# Mutating a nanobody against the UPF0235 protein FHR38_005038

The target, UPF0235 protein FHR38_005038 from Actinomycetes (possibly one domain of it): MTTTASDASAPPSSRNTTMRSSSGQLPESGPVTVAVRVKPGATRARVGGRFDGPYGPALVISVNAPAVDGRATEAARRALAEALDVRPRAVELRAGAASRDKLFQVDGLASAIDVRLRRLRDGSAD

The starting nanobody: EVQLVESGGGVVQPGGSLRLSCAASGFTLSNYAMSWVRQAPGKGPEWVSSIFGKAGVTLYADSVKGRFTISRDNSKNTLYLQMNSLRPEDTALYYCARDSPLVIGGLFEVSSQGTLVTVSS

The predicted pose of the binder on its target:
Amino acid sequence: MTTTASDASAPPSSRNTTMRSSSGQLPESGPVTVAVRVKPGATRARVGGRFDGPYGPALVISVNAPAVDGRATEAARRALAEALDVRPRAVELRAGAASRDKLFQVDGLASAIDVRLRRLRDGSAD
Amino acid sequence: EVQLVESGGGVVQPGGSLRLSCAASGFTLSNYAMSWVRQAPGKGPEWVSSIFGKAGVTLYADSVKGRFTISRDNSKNTLYLQMNSLRPEDTALYYCARDSPLVIGGLFEVSSQGTLVTVSS
């Protein structure tokens, strides 16, 4: 029996093996992180608008709560949950406890969250 | 054309290390949030890590914190994942992705084909 040598080397592809830009949505991989800019002390609560901040483009959330003892953060967390139509416990602060620039993790269907964010941050429908 | 090409996968023993690379073309990598995602056999995609913002802010899944490091080299338009202290549970197809502009970590516009990482004795 003639024993053939195993091909231990990874065969390189000489043709273009790179992926082109995919149309549509790619597979979802779990919860998402959303960048938020909080404006505390507003005369009325509002979720909408874009702020180009340290985390990249962020959703603006204005809250009537002052920026003390985490009150603005909690108001923003609840406002974000409401605007994204998720339960409040699905929204969790990941960074920015002492900053107006915050990262919230949102547990939910990423494509649904993206659609709502598009309308709130970059769109004009609402 | 927008392209992402990854490399650096292979077979490694538990406790070993690998460094994955992802070369981007057709766009400037630092203008986007970029992620590593993995998919173990028979499972859905799992977000691993992201890098975003001008300063290169990083986020990690709890399962990889302290063991994996995401980085980018903007002069080479290349994303990296340094994987240390590898465990059998890290066995997966790893691919890099450009995140949707609105969210970080969970929804992607473009991805690479993936490179297999196998951690076994």

Every structure and outcome here came from computer prediction, and none was measured at the bench. Numbering runs sequentially along each chain rather than following an antibody scheme.

The site spanned a helix, strands and loops. In the nanobody's CDR3, L102 lay against the target helix carrying D114, L117, R118 and R121, I104 paired with the strand at target T33, and F108 rested on target loop residue L26. From CDR2, F52 and V57 met target Y55. Each mutant was made from, and compared with, the best design so far, called the parent sequence.

## V57Y+L102K

V57 sat against target Y55, and L102 against the helix. The mutant was predicted to bind far more weakly. It had no reliable pose, so the cause is uncertain, though lysine may have been repelled by target R118 and R121.

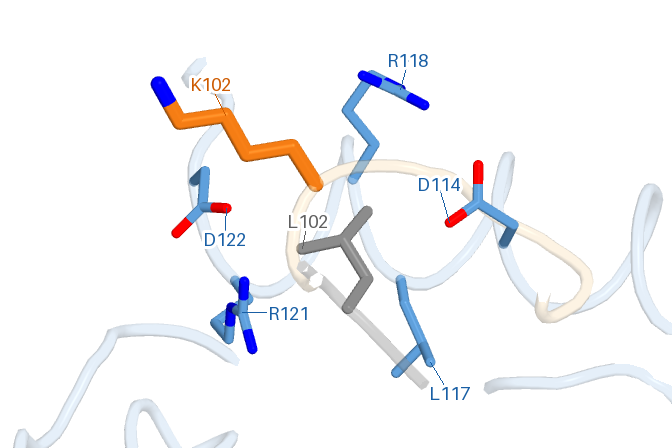
L102K overlaid on the parent pose near target D114, L117, R118 and R121, with the old side chain gray, the new one orange and target residues blue. Each close-up shows one of several predicted models, with close polar atoms joined by dashes; the text counts only contacts that most of the models share.

## F52Y+E109D

F52 contacted target Y55 and L103, while E109 grazed target L26. Predicted binding was sharply reduced. Both changes were conservative, yet the nanobody could not be placed with confidence, leaving no contacts to explain the loss.

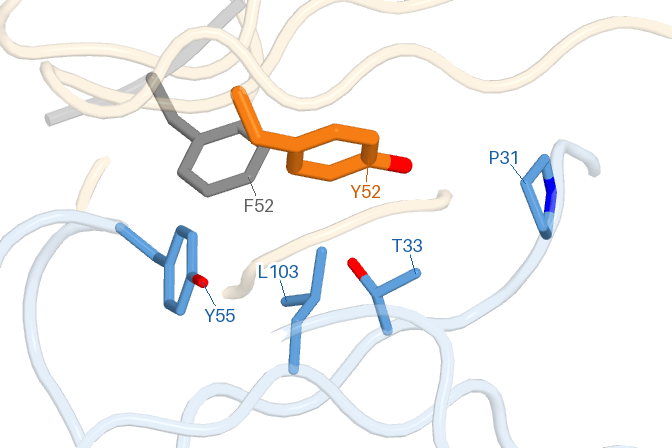
F52Y beside target P31, T33, Y55 and L103.

## G53A+G106K

G53 skimmed target P54 to G56, and G106 lay lightly against target E28 to V32 and A110. This pair ranked far worse. No dependable pose emerged; either side chain may have disturbed a loop conformation that glycine allowed.

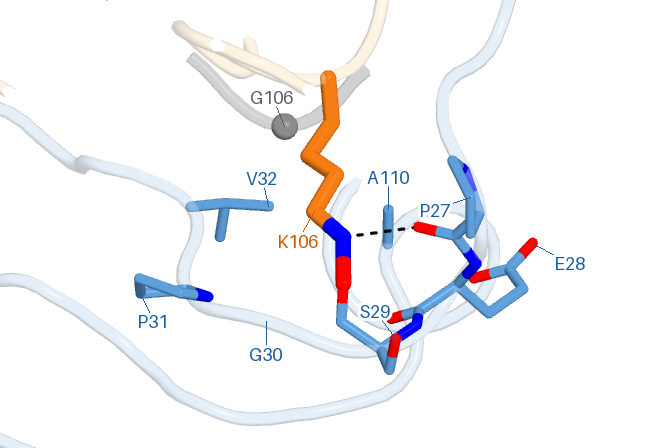
G106K with target P27 to V32 and A110.

## I104M+E109M

I104 met target T33 through both packing and a backbone hydrogen bond, whereas E109 only brushed target L26. The mutant was predicted to bind much worse, and its placement was uncertain. Isoleucine is β-branched and favors extended backbones, so methionine may have supported the strand pairing less well.

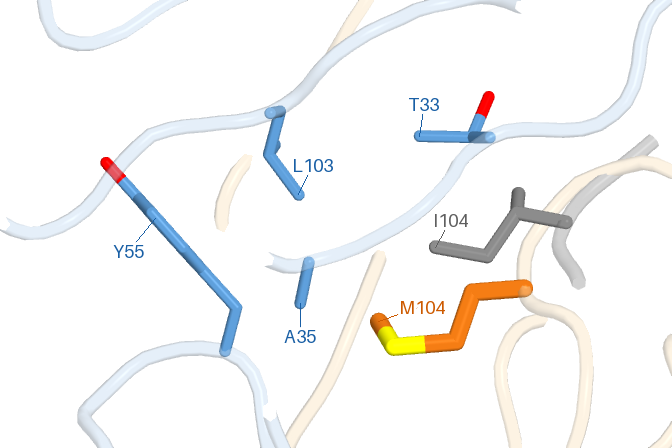
I104M among target T33, A35, Y55 and L103.

## F52V+P101D

F52 leaned on target Y55 and L103, and P101 just reached target R121. Predicted binding improved, and this mutant became the parent sequence.

In a shifted pose, D101 formed a salt bridge and a backbone hydrogen bond with target R121, despite the like charge of target D122 nearby. V52 kept contact with target Y55, and framework residues V37 and Y95 settled against target L26. The new charge pair is a plausible contributor, but neither mutation was tested alone.

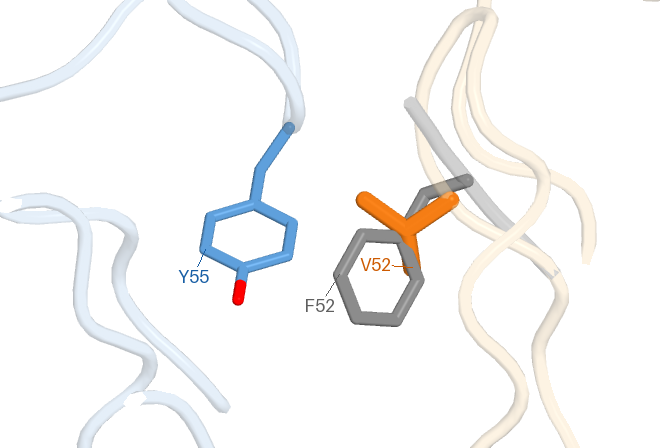
F52V beside target Y55, with the previous binder overlaid on the new pose.

## V103K+I104H

V103 rested on target V32, next to the pairing of I104 with target T33. The result ranked far below the parent sequence and had no trustworthy pose. Charged or polar side chains probably suited this strand less than the branched, nonpolar pair did.

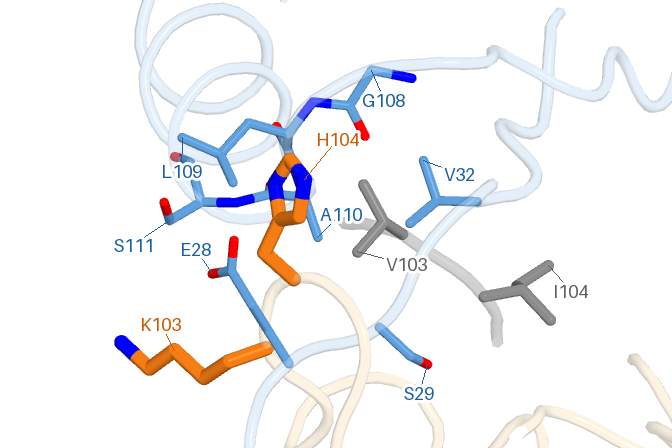
V103K+I104H overlaid on the parent pose near target E28, S29, V32 and A110.

## K54M+L107R

K54 grazed target P54, and L107 lay against target A110 and D114. Predicted binding fell steeply.

M54 remained peripheral, and R107 only brushed target S23, L26 and D114, forming no salt bridge. The nanobody shifted, gaining contacts through W47 and A55 but losing others through V37, P45 and L59. Removing leucine from the helix surface may have unseated it.

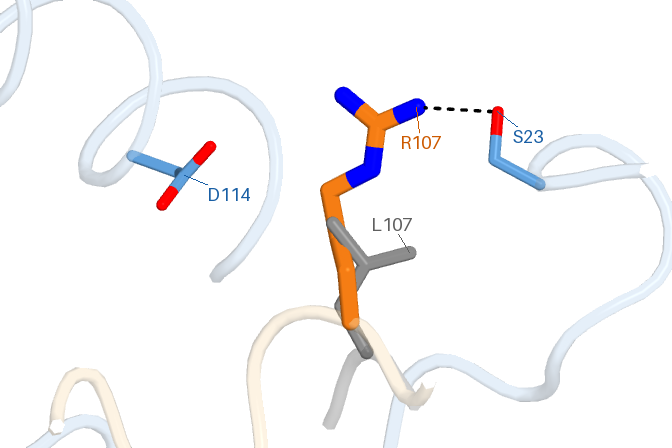
L107R near target S23 and D114, with the previous binder overlaid on the new pose.

## I104Y+G106F

I104 and G106 made backbone hydrogen bonds with target T33 and S29, respectively. This mutant was predicted to bind much more weakly. With no reliable pose to inspect, one can only guess that the two rings together disrupted the strand pairing.

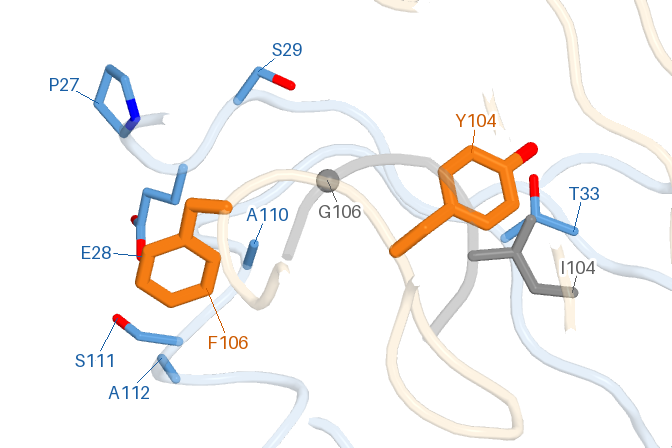
I104Y+G106F overlaid on the parent pose near target P27, S29, T33 and A110.

## G106F+F108A

G106 was hydrogen-bonded to the backbone of target S29, while F108 covered target L26. The combination ranked much worse.

The pose moved and F106 reached target P27 and A110, but A108 made no steady contact, and V37 also came off target L26. Uncovering that leucine may have cost more than the new ring supplied.

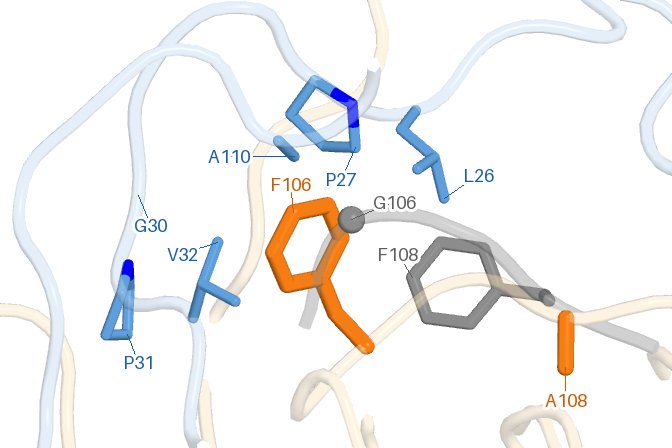
G106F+F108A near target L26, P27 and A110, with the previous binder overlaid on the new pose.

## I104R+G106K

Here basic side chains replaced the backbone partners of target T33 and S29. Predicted binding was greatly reduced, and no convincing complex formed. Burying two long, charged side chains against a target bearing R118 and R121 was probably unfavorable.

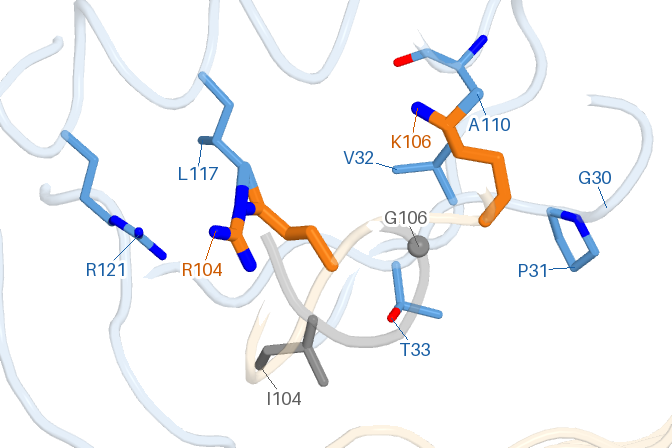
I104R+G106K with target V32, T33, A110, L117 and R121.

## I104Y+L107H

I104 held target T33, and L107 contacted target A110 and D114. The mutant was predicted to bind far worse. Its position was unresolved, but it shared a feature with several earlier losses: the removal of I104.

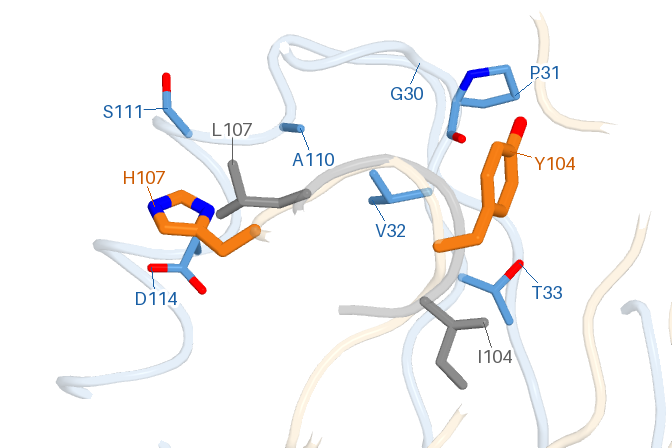
I104Y+L107H overlaid on the parent pose near target T33, A110, S111 and D114.

## L102G+G106F

L102 lay across target D114, L117, R118 and R121, and G106 bonded to the backbone of target S29. This mutant was predicted to bind far more tightly and became the parent sequence.

The pose shifted. F106 nestled among target Q25, L26, E28, V32, A110 and S111, with a backbone hydrogen bond to target L26, while G102 merely skimmed the helix. P45, V52 and A55 gained packing against target L26, L103 and Y55, respectively.

G106F had ranked far worse alongside I104Y or F108A, so context mattered. The ring may need I104 and F108 intact, or G102 may have let CDR3 reposition to seat it between the target's loop and helix.

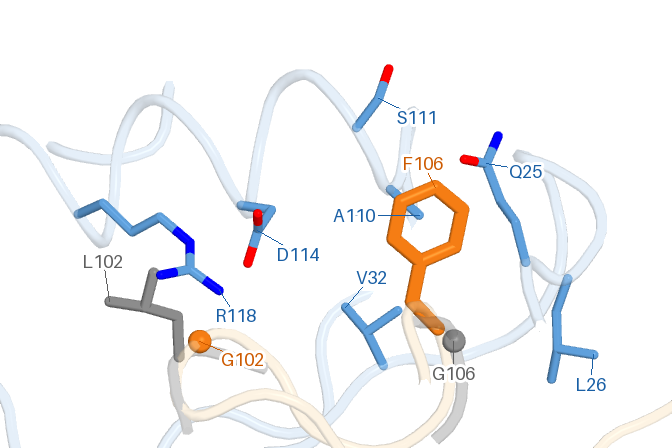
L102G+G106F near target Q25, L26, V32, A110, D114 and R118, with the previous binder overlaid on the new pose.

## S100W+V110Q

S100 made a hydrogen bond to target R118; V110 had no steady partner. Predicted binding dropped substantially.

W100 found no lasting contact, and Q110 only grazed target R20 and S23. The pose moved, costing packing through P45, A55 and L59. Tryptophan may have been too bulky for a place where a small hydroxyl had served.

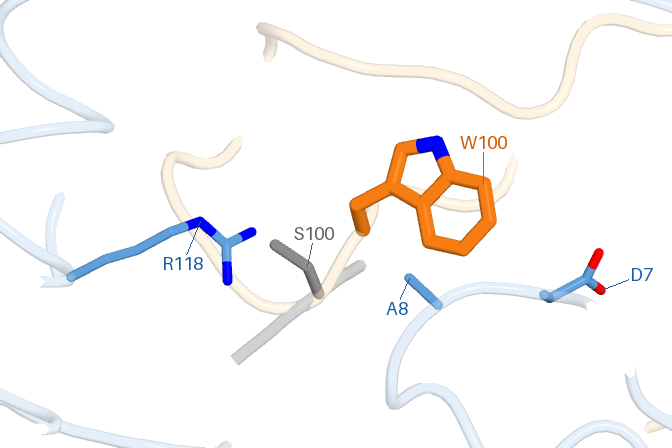
S100W with target D7, A8 and R118.

## N31D+V52F

N31 made no consistent contact, while V52 touched target Y55 and L103. The mutant ranked far worse.

D31 also stayed clear of the target. F52 kept both of valine's partners and added target T33, and further contacts appeared elsewhere, so the contacts do not explain the loss. A preference for valine would agree with F52V+P101D, but an indirect effect of D31 remains possible.

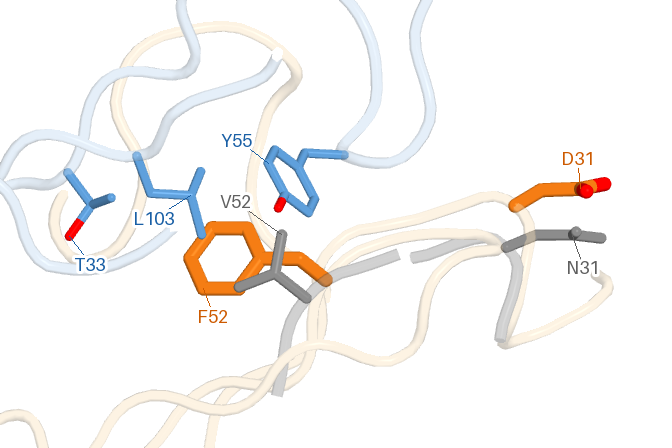
N31D+V52F with target T33, Y55 and L103.

## G53L+F106D

G53 brushed target P54 and Y55, and F106 filled the space around target L26, V32 and A110. Much weaker binding was predicted, with no credible pose. Aspartate would put a charge into a largely nonpolar site beside target E28, although leucine may also have strained CDR2.

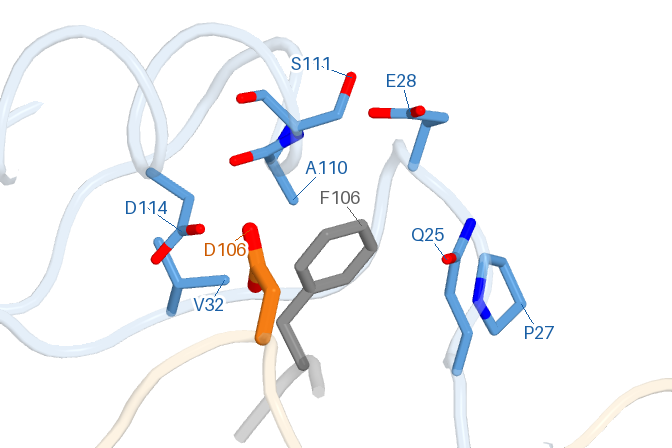
F106D overlaid on the parent pose near target Q25, E28, V32 and A110.

## G102L+F108L

G102 lightly touched the helix. F108 lay against target G24 and L26, with a backbone hydrogen bond to the former. The mutant was predicted to bind much worse.

L102 regained packing on target L117, R118 and R121, but the pose shifted, S100 and D101 lost their bonds to target R118, and L108 had no steady contact. Leucine at 102 may have displaced those polar interactions, while leucine at 108 may have been a poor substitute for the ring.

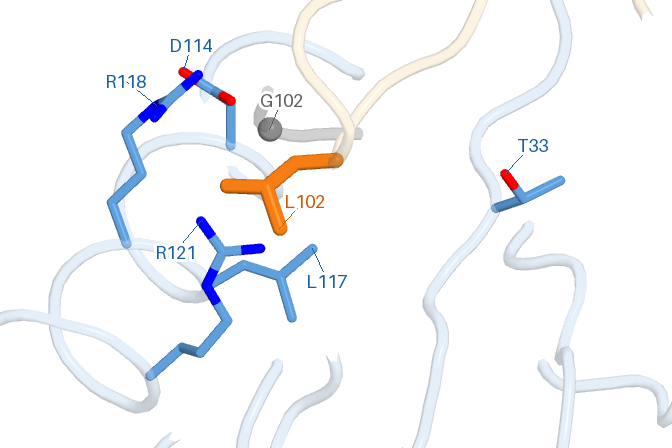
G102L with target T33, D114, L117, R118 and R121.

## The final design: F52V+P101D+L102G+G106F

The best sequence overall: EVQLVESGGGVVQPGGSLRLSCAASGFTLSNYAMSWVRQAPGKGPEWVSSIVGKAGVTLYADSVKGRFTISRDNSKNTLYLQMNSLRPEDTALYYCARDSDGVIGFLFEVSSQGTLVTVSS

It ranked far better than the starting nanobody, and its interface was predicted with confidence.

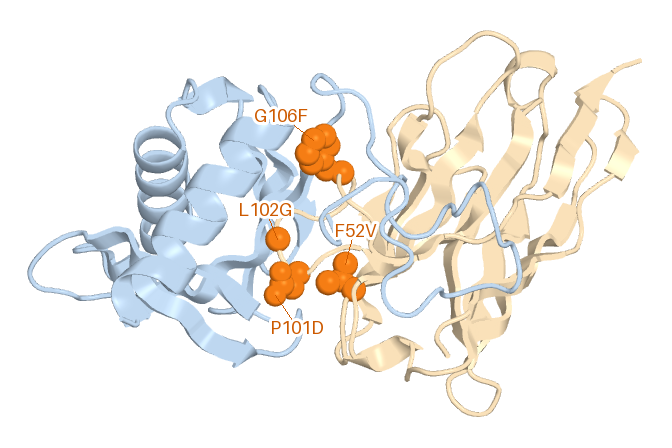
The final complex, with the target pale blue, the binder pale orange and side chains that differ from the start as orange spheres.

## What this target wants from a binder

Mutations always came in pairs, so preferences at single positions are inferences. The predictions favor a CDR3 that engages helix, strand and loop together. At the helix, they favor small or acidic residues: S100 bonding to target R118, D101 pairing with target R118 and R121, and G102 leaving room. At the strand, they favor branched, nonpolar V103 and I104 against target V32 and T33. At the loop, they favor aromatic F106 and F108 around target L26, supported by framework V37, P45 and W47. In CDR2, they favor compact V52 against target Y55 and L103, with G53 retained.

The predictions argue against replacing I104 or F108, adding bulk at binder positions 53 or 100, or placing charges at binder positions 102 to 104, 106 or 107. Every mutant that did so ranked far worse, even when it gained contacts elsewhere.